Scientist: How does a binder cover a patch of leucines and aromatic rings while accommodating the charged side chains beside it? That is the problem at this largely helical site on the Immunity protein 30 domain-containing protein from Lachnospiraceae.

The target sequence is: MDFEQDYVMRLVKDLVRFLMQLITGKPQFRYETDAEEPSPCGDDYTRIIAMADAGRINEAENLLYENLDTDNEDYLLMGLSFYSHINDYKDDFLLESNYSREEIKDGIENFVKEYGVTGLETFYSSALRLI

The starting minibinder, of 83 residues, is: SEPERQALLEEAQRLVQMRIDQLEERLARLEAEGKPENADAIMATMIQLKIARMFQTYLNNNADTIDAEINERFITIFRAELQ

This is the structural model for those sequences.
């Protein structure tokens, strides 16, 4: 993993942790599904994770946005967990899936805007290049 | 109440500025040392600084509308980071 890919991966990880802590009030929130107690969000999560694991990351992300439920905090947490999951993929897998680590960052920003969380733009990402 | 909400907002703003100052100071020290082994610490500090500045901007841009509970969550988070 090169410097810029490592930077974005670590930034996304910290951003998601902070957002989940802000949303839930819990220091280490983990989104989990329960096969014994299925829910619409849990079913959606299971489906898009399976798609992404199969290399269909763009299709999984499109489905996340097609089923967007802006009145549902559980859906917000589920979508953030989706981005955390794909952020754990290796660079080679992202590339092979026609996706990029920068798209993860942009995806999170656009996703939380749908819930009214604005002003999180990561703008001047080129600051590291200027050293 | 509005005075309570405002007091919590101001405390959150103070804490995030303290965190930014702390991180800028740490970054300056690491860069001045010039050691190759500091590369990971420099990157971690830069990431933490970027996130702190993003949330400072959010607090400032939404100062009139953020409720007291969210202000309290910011306080909790930045106090923990400052320790």
């Amino acid at each position: 993993m090169d410097f810029e890919q490592d930077y974005v991966m670590r930034l996304v990880k910290d951003l998601v942790r902070f957002l989940m802590q802000l949303i839930t009030g819990k220091p280490q929130f983990r989104y989990e599904t329960d096969a014994e107690e299925p829910s619409p969000c849990g079913d959606d999560y299971t489906r898009i994770i399976a798609m992404a694991d199969a290399g269909r990351i763009n299709e999984a992300e499109n489905l996340l946005y097609e089923n967007l439920d802006t009145d549902n905090e559980d859906y917000l947490l589920m979508g953030l967990s989706f981005y955390s999951h794909i952020n754990d993929y290796k660079d080679d897998f992202l590339l092979e899936s026609n996706y990029s680590r920068e798209e993860i960052k942009d995806g999170i920003e656009n996703f939380v805007k749908e819930y009214g969380v604005t002003g999180l733009e990561t703008f001047y990402s080129s600051a590291l290049r200027l050293i | 109440s509005e005075p309570e909400r405002q007091a919590l907002l101001e405390e959150a703003q103070r804490l995030v500025q303290m965190r930014i100052d702390q991180l800028e100071e740490r970054l300056a020290r690491l860069e001045a040392e010039g050691k190759p082994e500091n590369a990971d610490a420099i990157m971690a500090t830069m990431i933490q600084l970027k996130i702190a500045r993003m949330f400072q901007t959010y607090l400032n841009n939404n100062a009139d509308t953020i409720d007291a509970e969210i202000n309290e969550r910011f306080i909790t988070i930045f106090r923990a980071e400052l320790q």

Colleague: Each step is compared with the running best, initially that design. All structures, and all verdicts on whether binding rises, falls or holds, are computed rather than measured.

Scientist: Is predicted binding impaired by R73W?

Colleague: Yes, impaired. Arg73, on binder helix 3, hydrogen-bonds to the backbone of target Leu22 and Ile23 and rests against Leu22 and Gly25. With tryptophan, no reliable bound arrangement emerges. Its rigid ring probably cannot reproduce arginine's reach and hydrogen bonding.

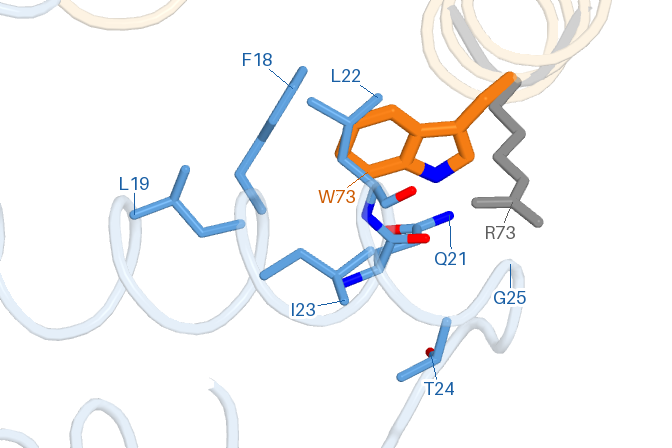
R73W overlaid on the earlier pose near target Leu22, Ile23 and Gly25, with the old side chain gray, the new orange and target residues blue. Throughout, dashed lines are the polar contacts of just the one model drawn; the text counts only contacts that most of the models share.

Scientist: Tell me whether the F55A variant gains or loses predicted affinity.

Colleague: It gains a great deal and becomes the running best. Phe55, on binder helix 2, lies against target Leu15, Phe18 and Leu120, whereas alanine only grazes Phe18. Lost contacts alone don't explain a gain; perhaps the ring crowds the interface and alanine lets the helix settle.

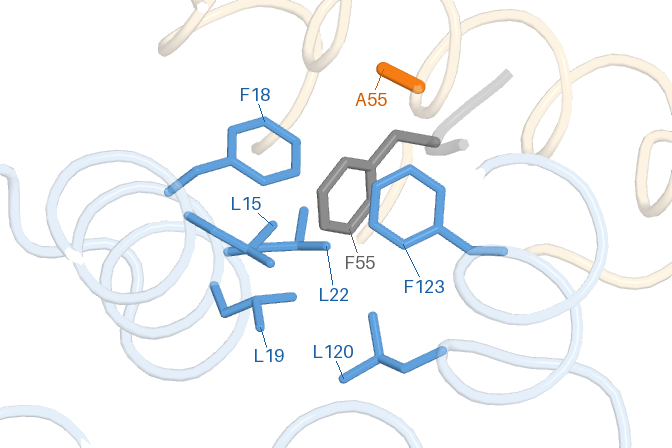
F55A with target Leu15, Phe18 and Leu120.

Scientist: Is the M43R variant expected to be a poorer binder than the running best?

Colleague: Yes, far poorer. Met43, on binder helix 2, nestles against target Phe3, Tyr7 and Arg10, and the variant cannot be placed with confidence. Replacing a nonpolar chain with a positive charge beside Arg10 plausibly causes repulsion.

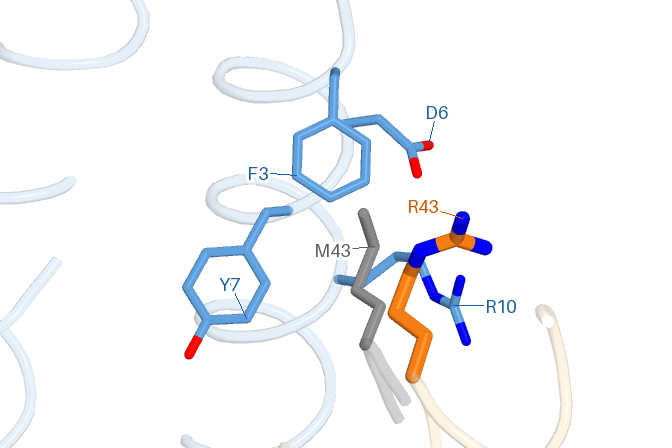
M43R with target Phe3, Asp6, Tyr7 and Arg10.

Scientist: Describe the change in predicted affinity resulting from I51L.

Colleague: It falls sharply. Ile51, on binder helix 2, contacts target Asp14 and Phe18. Leucine keeps Asp14 but trades Phe18 for Leu15 and Phe123. The two isomers are similarly hydrophobic, so where the side chain branches seems to matter.

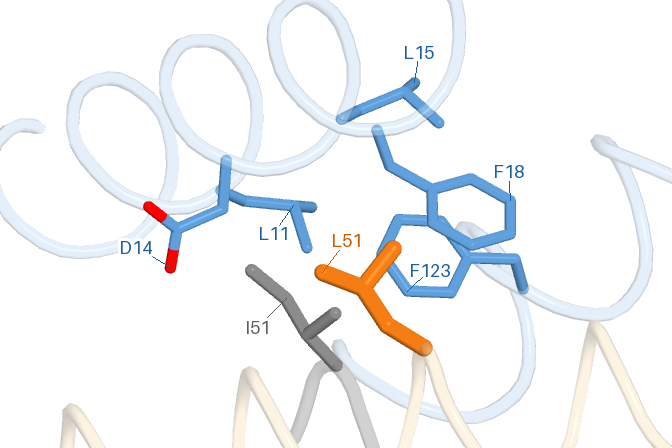
I51L with target Asp14, Leu15, Phe18 and Phe123.

Scientist: If Y58F were adopted, would it be worth keeping for binding purposes?

Colleague: Not especially; predicted binding barely changes, so tyrosine stays. Tyr58, on binder helix 2, brushes target Thr118. Phenylalanine, lacking the hydroxyl, leans on target Val117, while binder Ile51 picks up target Leu11. The hydroxyl appears dispensable.

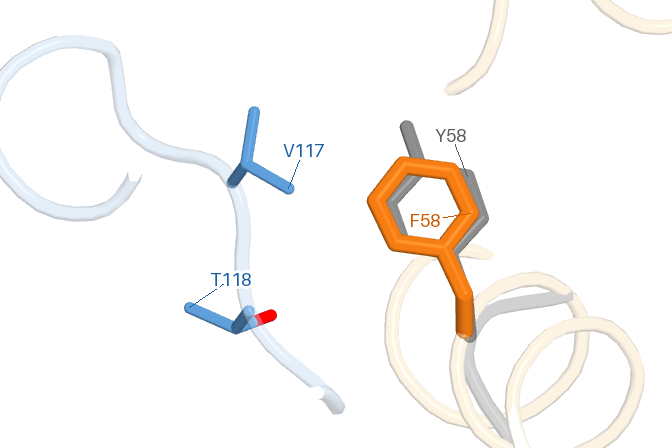
Y58F near target Val117 and Thr118, with the old binder overlaid on the new pose.

Scientist: Does R73I reduce modelled binding?

Colleague: Yes, greatly. Isoleucine touches target Leu22 and Gly25, but its side chain cannot make arginine's hydrogen bonds to the backbone. The binder also shifts, and its Ile77 loses target Phe18, suggesting that Arg73 helps position helix 3.

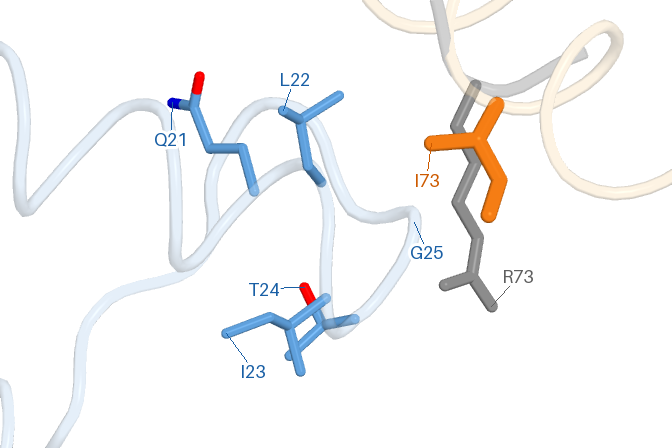
R73I with target Leu22, Ile23 and Gly25.

Scientist: Is predicted binding impaired by A55R?

Colleague: Yes, severely. Binder Ala55 only skims target Phe18, and arginine leaves the binding geometry uncertain. A long, charged chain probably suits this hydrophobic spot poorly. Since phenylalanine also trails alanine, space looks limited.

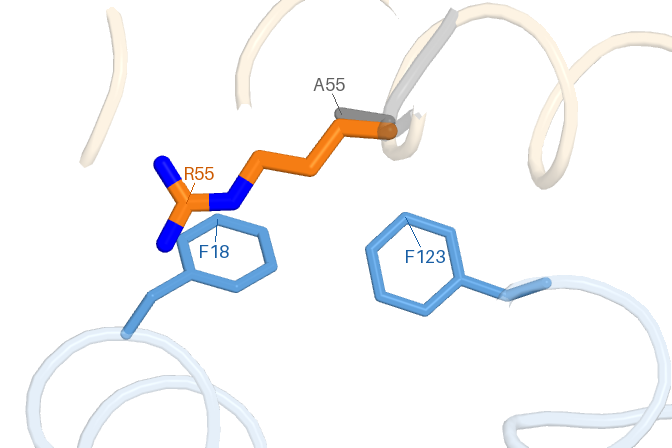
A55R overlaid on the earlier pose, with target Phe18 and Phe123.

Scientist: Tell me whether the R73N variant gains or loses computed affinity.

Colleague: It loses heavily. Asparagine keeps a hydrogen bond to the backbone of target Leu22 and touches Leu22 and Gly25, but the bond to Ile23 goes, perhaps for lack of reach. Binder Ala55 sits more fully against target Phe18, without making up the loss.

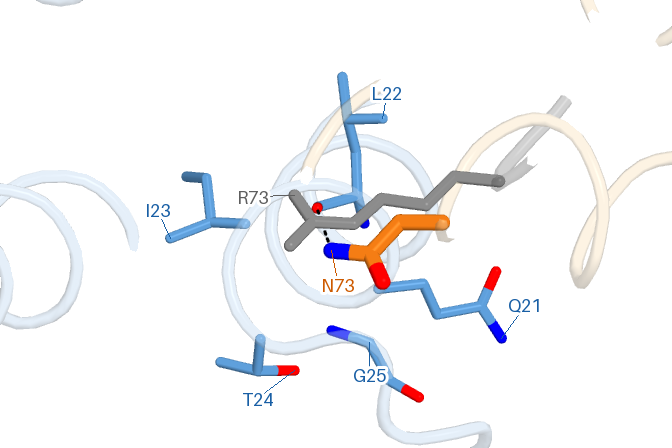
R73N with target Leu22, Ile23 and Gly25.

Scientist: Is the I47L variant predicted to bind more poorly than the running best?

Colleague: Yes, much more poorly. Ile47, on binder helix 2, fits among target Tyr7, Arg10, Leu11 and Asp14. Leucine yields no dependable complex to inspect, though moving the branch farther from the backbone may spoil a close fit.

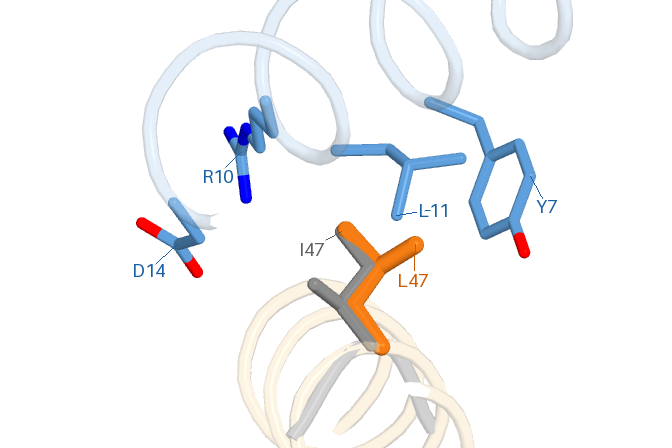
I47L overlaid on the earlier pose, with target Tyr7, Arg10, Leu11 and Asp14.

Scientist: Describe what I77V does to predicted affinity.

Colleague: It falls. Ile77, on binder helix 3, spans target Phe18, Gln21 and Leu22. Valine, a carbon shorter, keeps Phe18 and Gln21 but misses Leu22, and that lost hydrophobic contact is the likely cost.

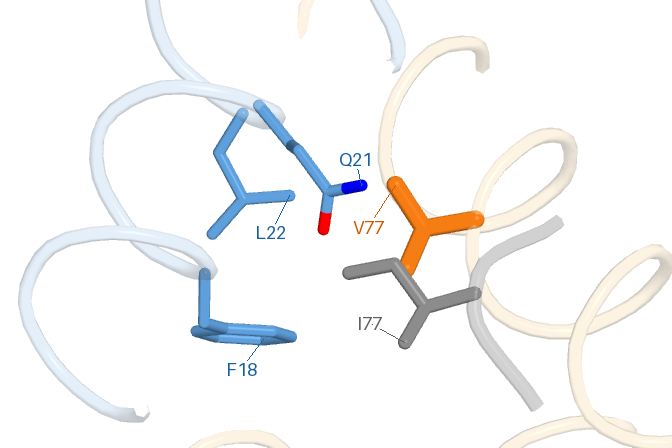
I77V with target Phe18, Gln21 and Leu22.

Scientist: Would D40A be worth keeping for binding purposes?

Colleague: No, predicted binding declines steeply. Asp40, on binder helix 2, forms a salt bridge with target Arg10, while alanine has no lasting contact with the target. Pairing that positive charge appears important.

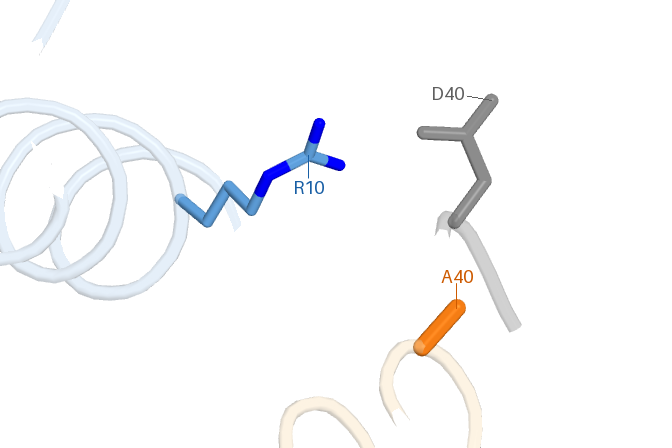
D40A with target Arg10.

Scientist: Does R73D reduce computed binding?

Colleague: Yes, by a wide margin, and the binder's placement becomes unreliable. Arginine donates hydrogen bonds to the backbone of target Leu22 and Ile23. Aspartate's short, negative side chain cannot, and it may repel the carbonyl oxygens.

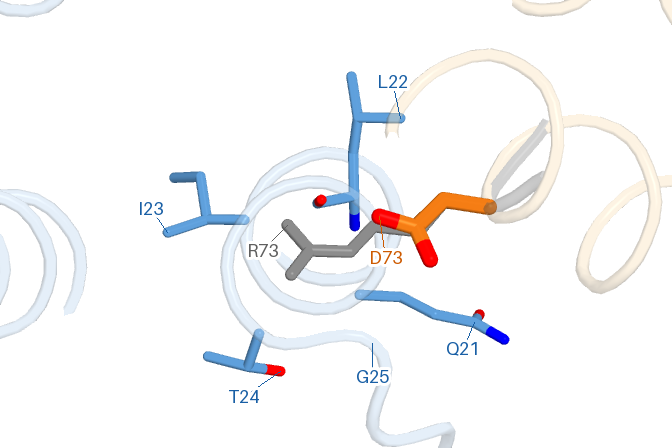
R73D overlaid on the earlier pose, with target Leu22, Ile23 and Gly25.

Scientist: Is predicted binding impaired by K50Q?

Colleague: Not at all; it's enhanced, and K50Q joins F55A in the running best. Lys50, on binder helix 2, rests on target Leu11. Glutamine keeps that contact and adds a hydrogen bond to target Tyr7. Binder Met46 also gains contact with that tyrosine, and binder Ile51 with Leu11. A neutral amide may suit these largely nonpolar surroundings better than a charge.

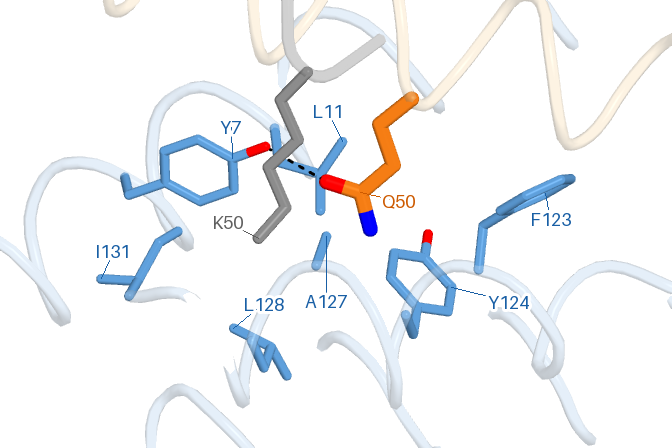
K50Q with target Tyr7, Leu11, Phe123 and Tyr124.

Scientist: Tell me whether the I70L variant gains or loses modelled affinity.

Colleague: Neither; it is about the same, so isoleucine stays. Ile70, on binder helix 3, scarcely reaches target Leu22. Leucine meets it more fully, and binder Met46 picks up target Ala127, but the added contacts bring no evident benefit.

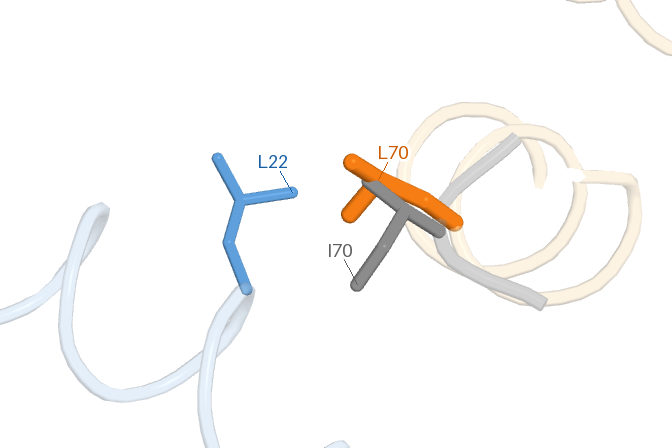
I70L with target Leu22.

Scientist: Is the A44W variant a poorer binder than the running best?

Colleague: No, it is predicted to be equivalent, and isn't carried forward. Ala44, on binder helix 2, has no persistent target contact, while tryptophan lies against target Asp14. Binder Gln48 gains a hydrogen bond to Asp14, and binder Met46 and Met54 meet target Ala127 and Phe18, respectively. The cost of shielding a carboxylate from water might offset these additions.

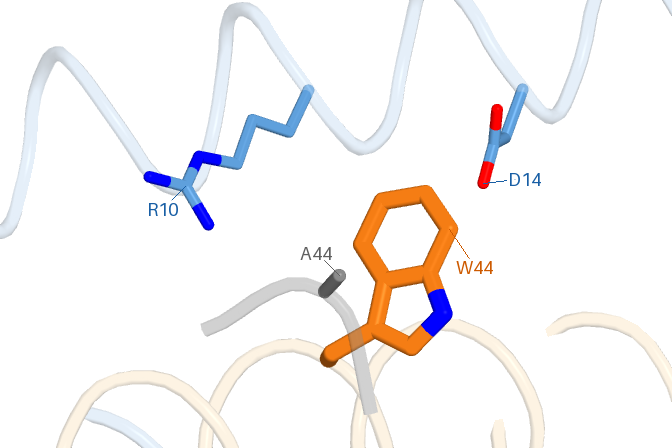
A44W with target Arg10 and Asp14.

Scientist: Describe the change in predicted affinity with I47V.

Colleague: It holds steady, and binder Ile47 stays. Valine retains the contacts with target Tyr7, Arg10, Leu11 and Asp14, and a backbone hydrogen bond appears between binder Met46 and target Tyr7. Valine shares isoleucine's branching at the beta carbon, which may explain why it is tolerated where leucine, tried before K50Q, is not.

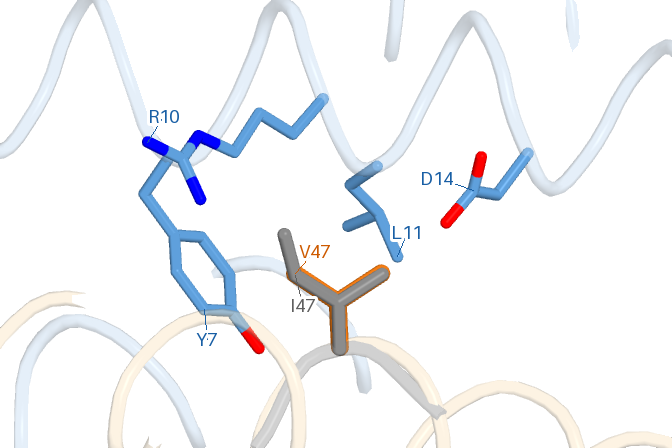
I47V with target Tyr7, Arg10, Leu11 and Asp14.

Scientist: If R73V were adopted, would it be worth keeping?

Colleague: No, expected binding drops a long way. Valine contacts target Leu22 and Gly25 but forfeits the hydrogen bonds to the Leu22 and Ile23 backbone. As with isoleucine, nonpolar contact seems a poor substitute.

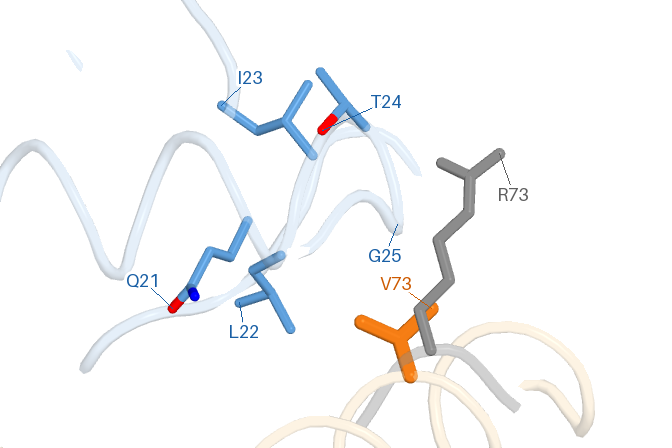
R73V with target Leu22, Ile23 and Gly25.

Scientist: Does R73N reduce predicted binding now that the running best carries K50Q?

Colleague: No, it holds, though arginine is retained. Asparagine again touches target Leu22 and bonds to its backbone while losing Ile23. Binder Met46 gains target Ala127, and binder Met54 and Ala55 settle against target Phe18. These may compensate, but the contacts don't fully explain why the same change is so costly without K50Q.

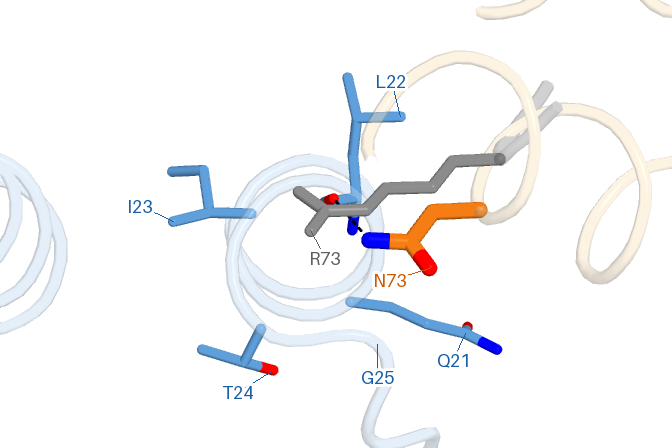
R73N with target Gln21, Leu22, Ile23 and Gly25.

Scientist: Is modelled binding impaired by F74L?

Colleague: No, it's preserved, and the running best stands. Phe74, on binder helix 3, lies against target Phe18 and Leu22, and leucine reaches both. Hydrophobic bulk seems sufficient here without an aromatic ring.

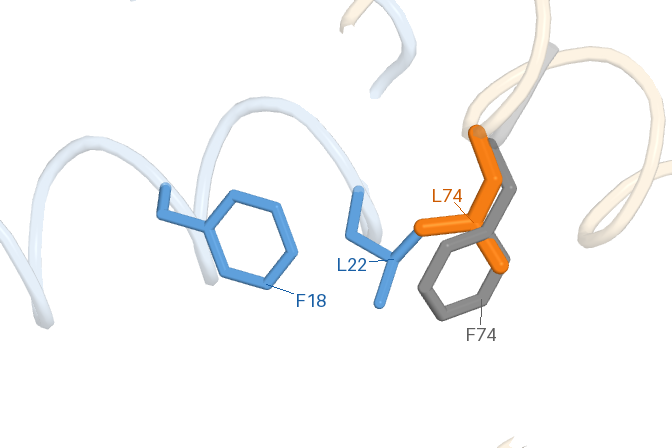
F74L with target Phe18 and Leu22.

Scientist: Which design comes out best overall?

Colleague: The one carrying F55A and K50Q. It is predicted to bind far better than the start, with a confidently modelled interface.

Its sequence is: SEPERQALLEEAQRLVQMRIDQLEERLARLEAEGKPENADAIMATMIQLQIARMAQTYLNNNADTIDAEINERFITIFRAELQ

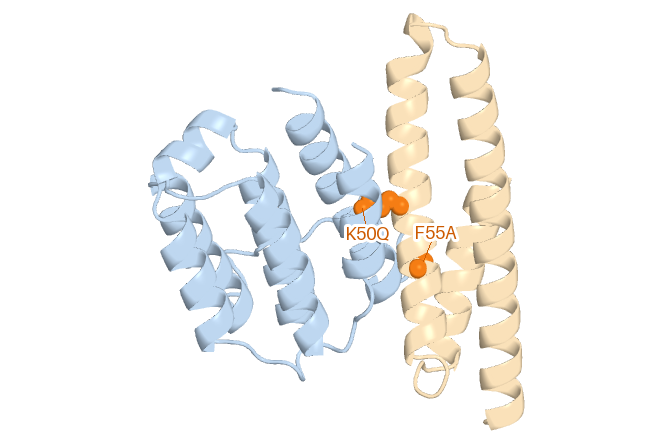
The whole final complex, with the target pale blue, the binder pale orange and the side chains changed by F55A and K50Q as orange spheres.

Scientist: What does this target want from a binder?

Colleague: The predictions favor a closely fitted hydrophobic face with well-placed polar partners. On binder helix 2, that means Met43 against target Phe3 and Tyr7, a beta-branched isoleucine or valine at 47, isoleucine at 51 and a small residue, alanine, at 55. Binder Asp40 pairs with target Arg10, and binder Gln50 offers a neutral hydrogen-bonding partner to target Tyr7.

On binder helix 3, they favor covering target Phe18 and Leu22 with phenylalanine or leucine at 74 and isoleucine at 77. Arginine at 73 is the most dependable partner for the target backbone, with asparagine matching it only alongside K50Q.

They argue against bulk at binder position 55, arginine at 43, leucine at 47 or 51, shortening 77, removing the acid at 40, and hydrophobic or acidic residues at 73. Extra contact at 44, 58 or 70 brings no clear predicted gain, so fit and chemical pairing appear to count for more than touching more of the target.